Substitutions in a minibinder against a Pseudomonas SiaC family protein

The target is a SiaC family regulatory phosphoprotein domain-containing protein from Pseudomonas.

Target sequence: MDNFYIEATATSPEVDFRFDQHLLSMKGESYPENAAAFYAPIVQQLRAFLDAKEGVTITANIALAYFNSSSTKMLFSIFDALDQSAAAGNRIEVNWYYEEEDETIFEFGEELKADFTSIIFNDHPVTT

Starting binder: MTPQEQLEAEIRAEYEAYKSAVEQGLITDVETFREVIHALFRGIRDSEDDELMEKLFDLIQILAAMVRSN

Structure prediction before any mutation:
């Protein structure tokens, strides 16, 4: 399947799914007007890729400087797909990047870590 | 009351209680609140109610405010 790319905007993150390298990336800020519409193709592509893989290592780098409440549901869908893939026998390594001073992003990462236990979840505090 | 309505009522109650504690400058038990939030997330894990997820994220923002107040 082809690599999948969405250019960042002021209100939506860059999405860079390099499926041929098993390297997934999302970075920027996420407060799109319609979170479901923005994330629907992302979740669809991710699930199609993960369902076709067995016994591989996949790395996901998530660096969201900000996200709103409506985006959190979509992040749960993304992490659910990653977790199901990990439970099915893939090695899923997630790198969660957050500004060290941003307690909200850190705490949401802790909720993801607690709810999705099959993935390897790595916290990466970043200073400014 | 349905299980979904009961869960929403619980989330709203926790939101008001902890928001009030932060506004009054009361530093409450952050670890206990974190555990409450974990339990609420587990309760809505299979829910398709997007409003519950948004309210639960509001509780995370209150938790973060409590931590920053320290």
């Amino acid at each position: 399947m082809d690599n999948f790319y969405i250019e960042a905007t002021a209100t939506s993150p860059e999405v860079d799914f390099r499926f041929d390298q098993h390297l997934l990336s999302m970075k920027g800020e996420s407060y799109p007007e319609n979170a479901a519409a923005f994330y629907a193709p992302i979740v669809q592509q991710l699930r199609a890729f993960l369902d076709a893989k067995e016994g591989v290592t996949i790395t996901a780098n998530i660096a969201l400087a900000y996200f709103n409440s409506s985006s959190t549901k979509m992040l749960f869908s993304i992490f659910d797909a990653l977790d199901q893939s990990a439970a099915a026998g893939n090695r899923i390594e997630v790198n969660w990047y957050y500004e060290e001073e941003d307690e909200t992003i850190f705490e949401f990462g802790e909720e993801l870590k607690a709810d999705f236990t099959s993935i390897i979840f790595n916290d990466h505090p970043v200073t400014t | 009351m349905t299980p979904q309505e009961q869960l929403e009522a619980e989330i709203r109650a926790e939101y008001e209680a902890y928001k009030s504690a932060v506004e009054q400058g009361l530093i409450t038990d952050v670890e206990t609140f974190r555990e409450v939030i974990h339990a609420l997330f587990r309760g809505i894990r299979d829910s398709e109610d997007d409003e519950l997820m948004e309210k639960l994220f509001d509780l995370i923002q209150i938790l973060a405010a409590m931590v920053r107040s320290n």

All structures and outcomes here are model predictions, and none has been tested by experiment.

1. The starting binder is our first reference. This mutant has lysine in place of Arg34, a helix 2 residue salt-bridged to target Glu107. Predicted binding is weaker, and the complex cannot be modelled reliably. Since the charge is preserved, arginine's reach or broader hydrogen bonding may matter.

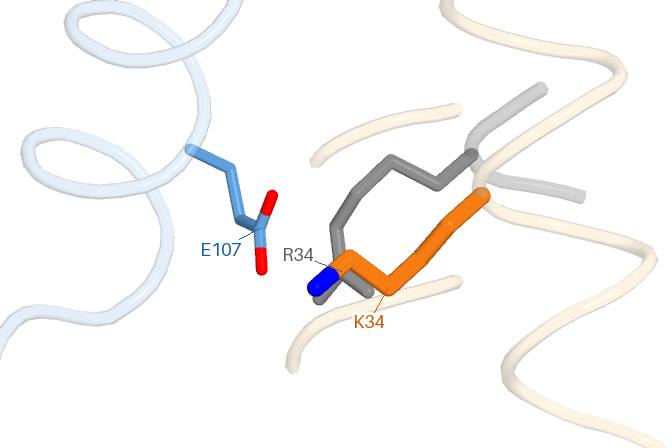
Lysine (orange, new) in place of binder Arg34 (gray, old), with target Glu107 (blue). Dashes in these pictures mark polar contacts in a single prediction; some don't hold up in repeat predictions, and the text doesn't count them.

2. Next come valine in place of His38, histidine in place of Arg45 and tryptophan in place of Asp50. On helix 2, His38 hydrogen-bonds to target Glu111 and Arg45 to the backbone of target Asp115; on helix 3, Asp50 grazes target Lys73. The combination is predicted to be deleterious. Its placement is uncertain, though lost hydrogen bonds are a plausible cause.

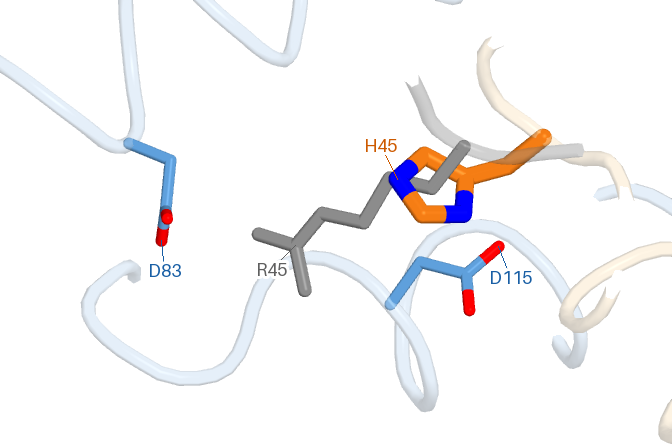
Histidine in place of Arg45, overlaid on the reference pose, with target Asp83 and Asp115.

3. Helix 1 receives aspartate in place of Glu8, which has no stable contact with the target. This mutant is superior by the score and becomes the reference. The shorter acid makes no stable contact either, so the interface does not explain the gain.

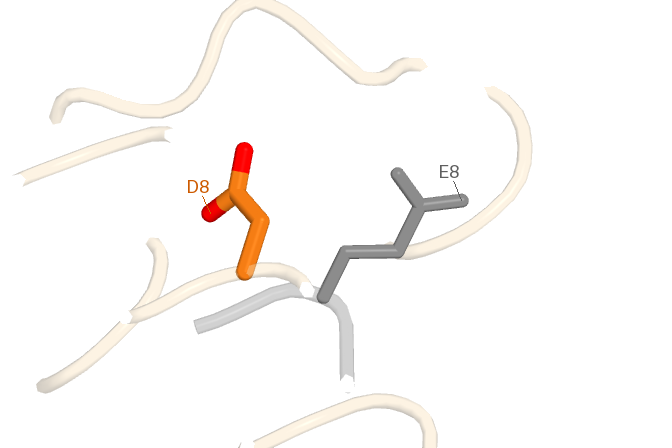
Aspartate in place of Glu8, with the earlier binder overlaid on the mutant's pose.

4. Consider leucine in place of Arg12 on helix 1, with lysine in place of Arg45 and glutamate in place of Asp46 on helix 2. Only Arg45 engages the target, at Asp115 and Phe116. The mutant is less likely to bind, by the model. No dependable structure emerges, and the three effects cannot be separated.

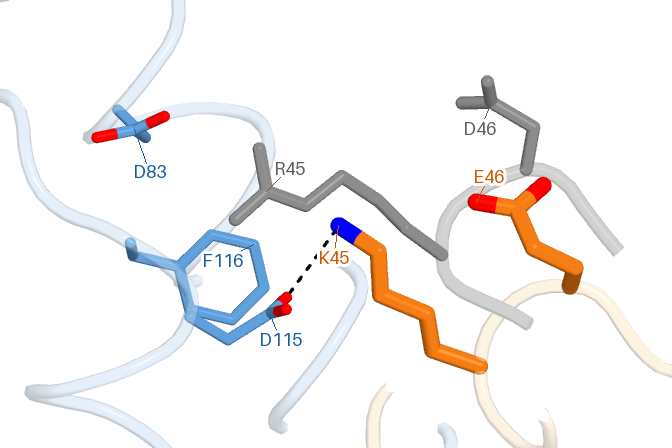
Lysine in place of Arg45 and glutamate in place of Asp46, with target Asp83, Asp115 and Phe116.

5. Now glutamate stands alone in place of Asp46, which lacks a steady target partner. The substitution is predicted to diminish binding. The binding mode is unresolved, and contacts offer no reason why a longer acid should be costly in this background.

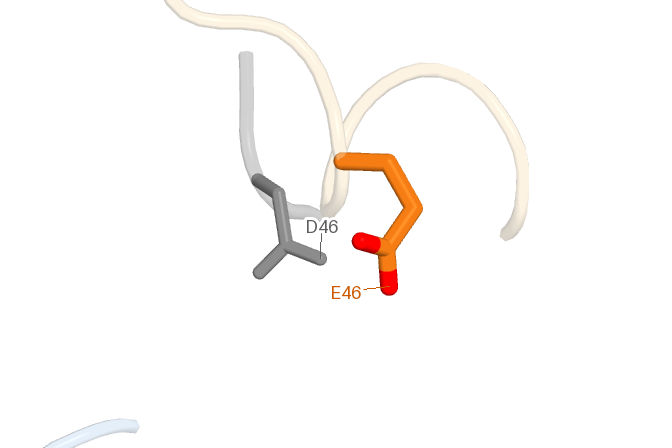
Glutamate in place of Asp46, overlaid on the reference pose.

6. Helix 2 takes alanine in place of Gly43, also without a lasting target contact. The result is inferior by the score and has no reliable placement. Alanine usually favors helices, so helix propensity does not account for this.

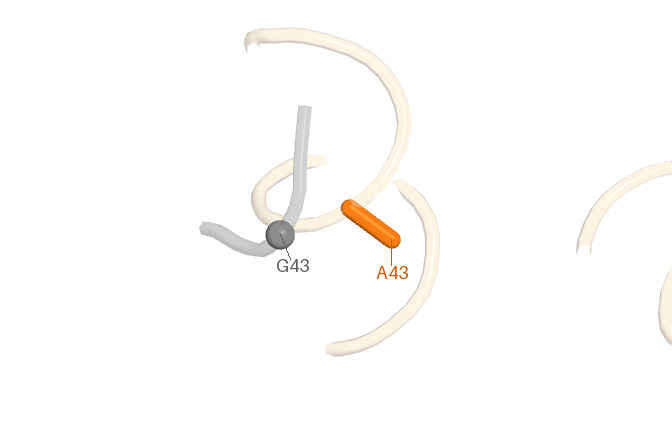
Alanine in place of binder Gly43.

7. On helix 3, glycine appears in place of Gln61, which only brushes target Thr104. Predicted binding is weaker. The model settles on no clear complex; glycine's flexibility may loosen the helix.

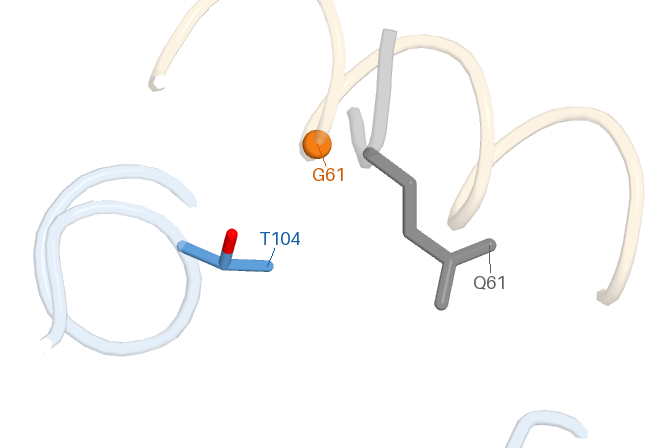
Glycine in place of Gln61, with target Thr104.

8. At the same position beside target Thr104, this mutant has leucine in place of Gln61. It is predicted to be strongly deleterious, again with uncertain geometry. Leucine suits helices, so flexibility cannot explain both results. Glutamine's polar amide may suit this edge of the interface.

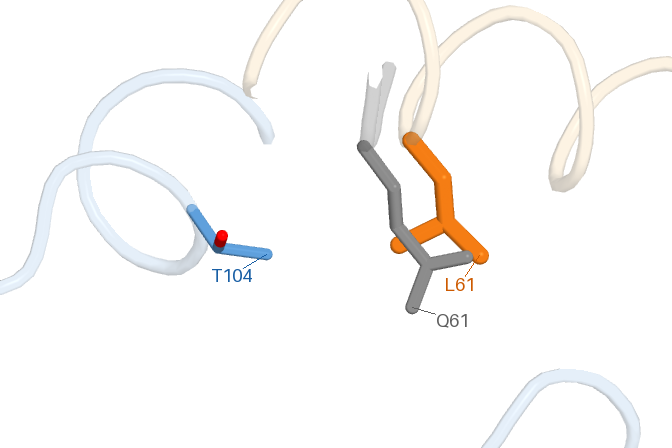
Leucine in place of Gln61, with target Thr104.

9. Here we have threonine in place of Arg42, leucine in place of Arg45 and asparagine in place of Arg45's helix 3 counterpart in this set, Ala64. Arg42 grazes target Asp115, Arg45 meets target Asp115 and Phe116, and Ala64 rests against target Glu103 and Thr104. By the model, the mutant is far less likely to bind. Without a trustworthy structure, lost positive charge and crowding at position 64 are both only possibilities.

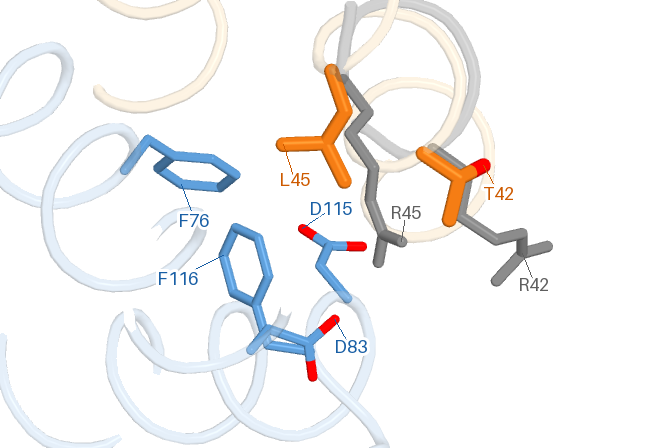
Leucine in place of Arg45 and threonine in place of Arg42, overlaid on the reference pose, with target Phe76, Asp83, Asp115 and Phe116.

10. This mutant carries leucine in place of Ile37, glutamate in place of Arg45 and methionine in place of Glu54. Ile37 on helix 2 brushes target Glu111, Arg45 bonds to target Asp115, and Glu54 on helix 3 lies against target Ser69. Predicted binding is much weaker, with no clear docking arrangement. Repulsion between the new glutamate and target Asp115 may contribute.

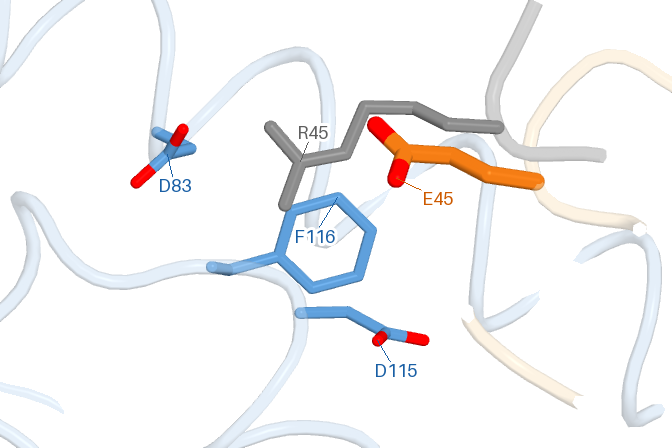
Glutamate in place of Arg45, with target Asp83, Asp115 and Phe116.

11. Helix 3 receives leucine in place of Ile60, histidine in place of Gln61 and isoleucine in place of Arg68. Ile60 sits against target Glu107, Phe108 and Glu111; the others skim target Thr104 and Glu103, respectively. The set is predicted to diminish binding. Altered packing or lost polar groups could be responsible, but the complex is too uncertain to tell.

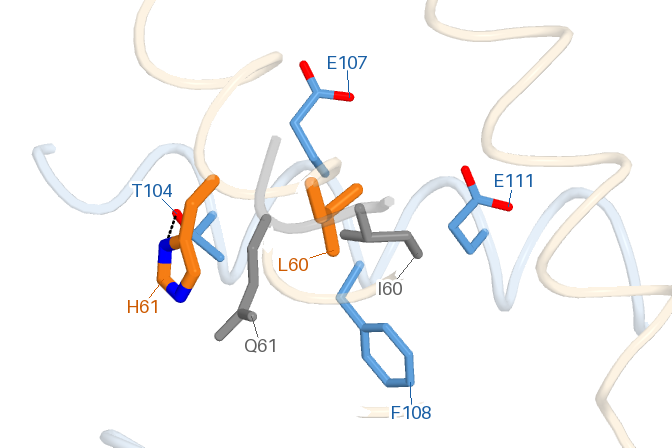
Leucine in place of Ile60 and histidine in place of Gln61, with target Thr104, Glu107, Phe108 and Glu111.

12. Take glycine in place of Ala21 on helix 1, lysine in place of Arg45, and glutamine in place of the terminal Asn70. Only Arg45 has target partners, Asp115 and Phe116. The combination is predicted to boost binding greatly and becomes the reference. None of the new residues holds a steady target contact, leaving the gain unexplained. Lys45 also appeared in mutant 4, so the accompanying substitutions seem to matter.

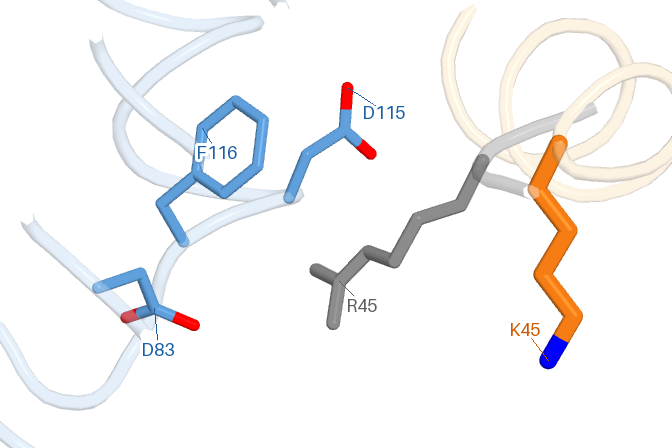
Lysine in place of Arg45, with target Asp83, Asp115 and Phe116.

13. The substitutions are phenylalanine in place of Arg34, methionine in place of Phe57 and glutamine in place of Ile60. Arg34 pairs with target Glu107. Phe57, on helix 3, nestles among target Phe67, Ser69, Thr72, Thr104 and Phe108, and Ile60 also meets target Phe108. The mutant is far inferior by the score and cannot be placed reliably. Removing a salt bridge while disturbing nonpolar packing is a likely cause.

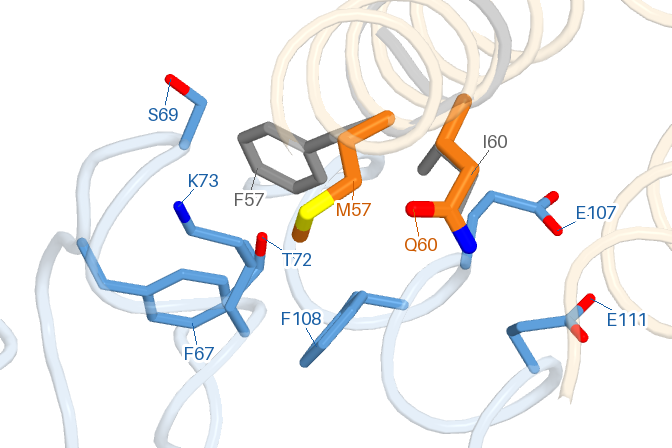
Methionine in place of Phe57 and glutamine in place of Ile60, overlaid on the reference pose, with target residues including Phe67, Thr72, Glu107 and Phe108.

14. Now we have leucine in place of Phe33 on helix 2, glutamate in place of Asp46 and alanine in place of Glu54. Only Glu54 steadily touches the target, at Ser69. Predicted binding is much stronger, and this becomes the reference. Leu33 has no stable target contact, while Glu46 and Ala54 merely graze target Lys73 and Ser69, respectively. However, the binder shifts: Arg34 and Ile37 gain packing against target Glu107, and His38 gains a hydrogen bond to it. Packing is lost between His38 and target Ala114, Phe41 and target Phe76, and Asp50 and target Lys73. The benefit probably comes from this repositioning, and no single substitution can be credited. Notice that Glu46 alone was unfavorable in mutant 5.

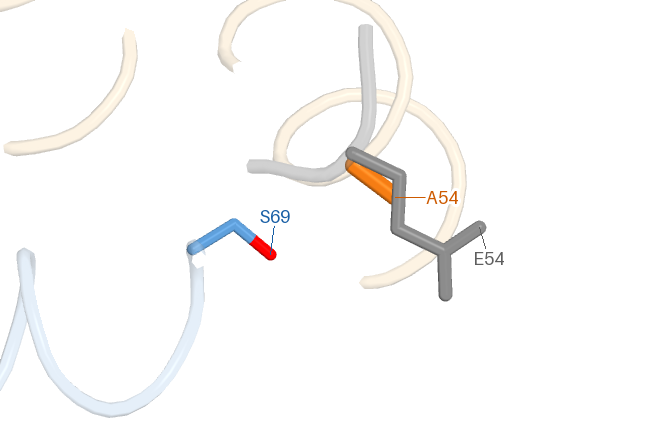
Alanine in place of Glu54, with target Ser69 and the earlier binder overlaid on the mutant's pose.

15. Helix 2 takes valine in place of Ile44, which lies against target Thr72 and Lys73 and makes a backbone hydrogen bond to the latter. This is predicted to be strongly deleterious. Val44 holds no steady contact, the recent gains at target Glu107 vanish, and contacts resembling the earlier arrangement return. Isoleucine's extra carbon may help support the shifted pose.

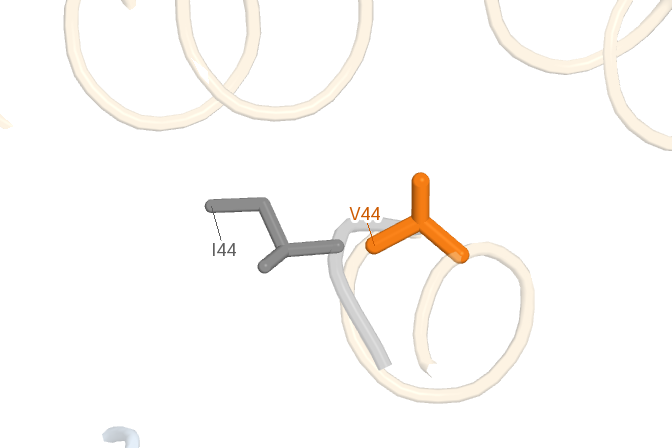
Valine in place of Ile44, with the earlier binder overlaid on the mutant's pose.

16. The same helix receives tyrosine in place of Phe41, isoleucine in place of Arg42 and asparagine in place of Lys45. In the reference, Phe41 contacts target Thr72, Glu107, Phe108 and Glu111, while Arg42 and Lys45 form salt bridges with target Glu111 and Asp115, respectively. The mutant is much less likely to bind, by the model. Both bridges disappear, Tyr41 trades target Glu107 for Phe76, and Arg34, Ile37 and His38 each lose an interaction with that glutamate. Lost charge pairing probably contributes, though the added hydroxyl may also matter.

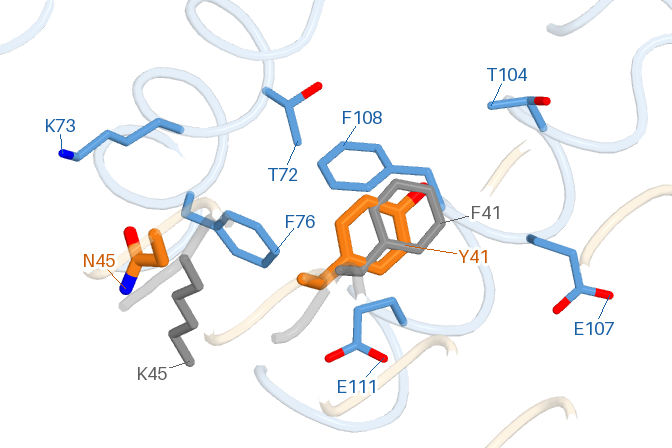
Tyrosine in place of Phe41 and asparagine in place of Lys45, with target residues including Thr72, Phe76, Phe108 and Glu111.

17. Consider asparagine in place of Arg34, threonine in place of Phe57 and tyrosine in place of Gln61. Arg34 bridges to target Glu107, Phe57 covers target Asn68, Ser69 and Thr104, and Gln61 skims target Tyr66 and Thr104. Together they are predicted to diminish binding sharply. Asn34 keeps the packing without the salt bridge, and Thr57 scarcely reaches target Ser69. Tyr61 settles against target Tyr66 and Thr104, apparently too little compensation.

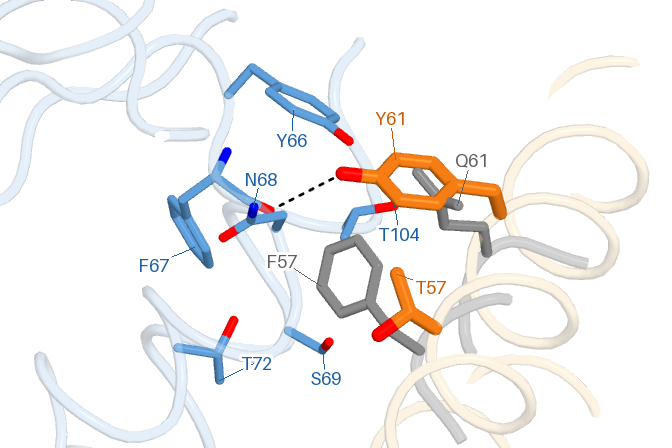
Threonine in place of Phe57 and tyrosine in place of Gln61, with target residues including Tyr66, Ser69 and Thr104.

18. This mutant has only asparagine in place of Ala64, which rests against target Glu103 and Thr104. It is far inferior by the score and yields no dependable complex. A larger, polar side chain probably fits poorly here, which may also have affected mutant 9.

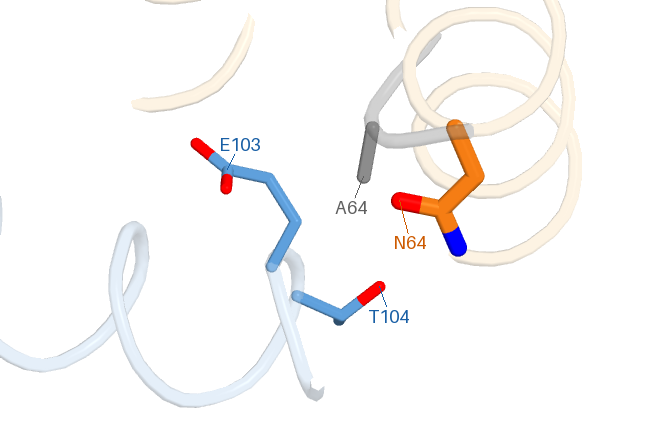
Asparagine in place of Ala64, overlaid on the reference pose, with target Glu103 and Thr104.

The best design is mutant 14, with much stronger predicted binding than the start. It carries forward Asp8, Gly21, Leu33, Lys45, Glu46, Ala54 and Gln70, and its interface is modelled with confidence.

Final binder: MTPQEQLDAEIRAEYEAYKSGVEQGLITDVETLREVIHALFRGIKESEDDELMAKLFDLIQILAAMVRSQ

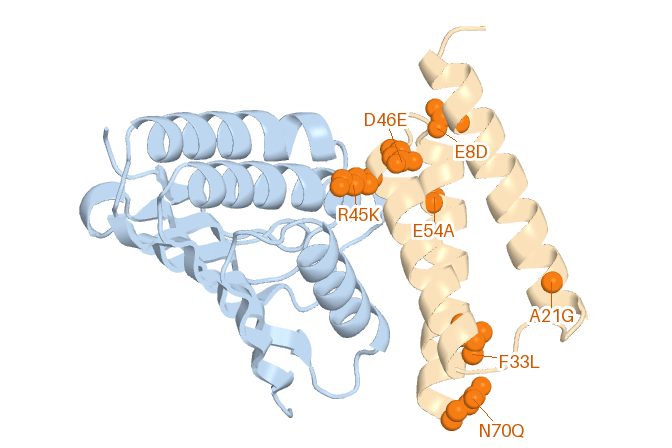
The final complex, with the target pale blue, the binder pale orange and the substituted side chains as orange spheres.

The predictions favor a binder whose helix 2 matches the target's acidic residues: Arg34 with target Glu107, Arg42 with target Glu111, and Lys45 with target Asp115, while His38 hydrogen-bonds to both glutamates. Binder Glu48 and Arg68 add salt bridges to target Lys73 and Glu101, respectively.

For packing, they favor isoleucine at binder position 44, a small alanine at 64, and phenylalanine at 41 and 57, although these rings were only changed alongside other residues. They disfavor lysine at 34, valine at 44, glycine or leucine at 61, asparagine at 64, and combinations that strip positive charge from helix 2. Positions with little direct contact also deserve attention, since changing them can alter how the whole binder sits in the model.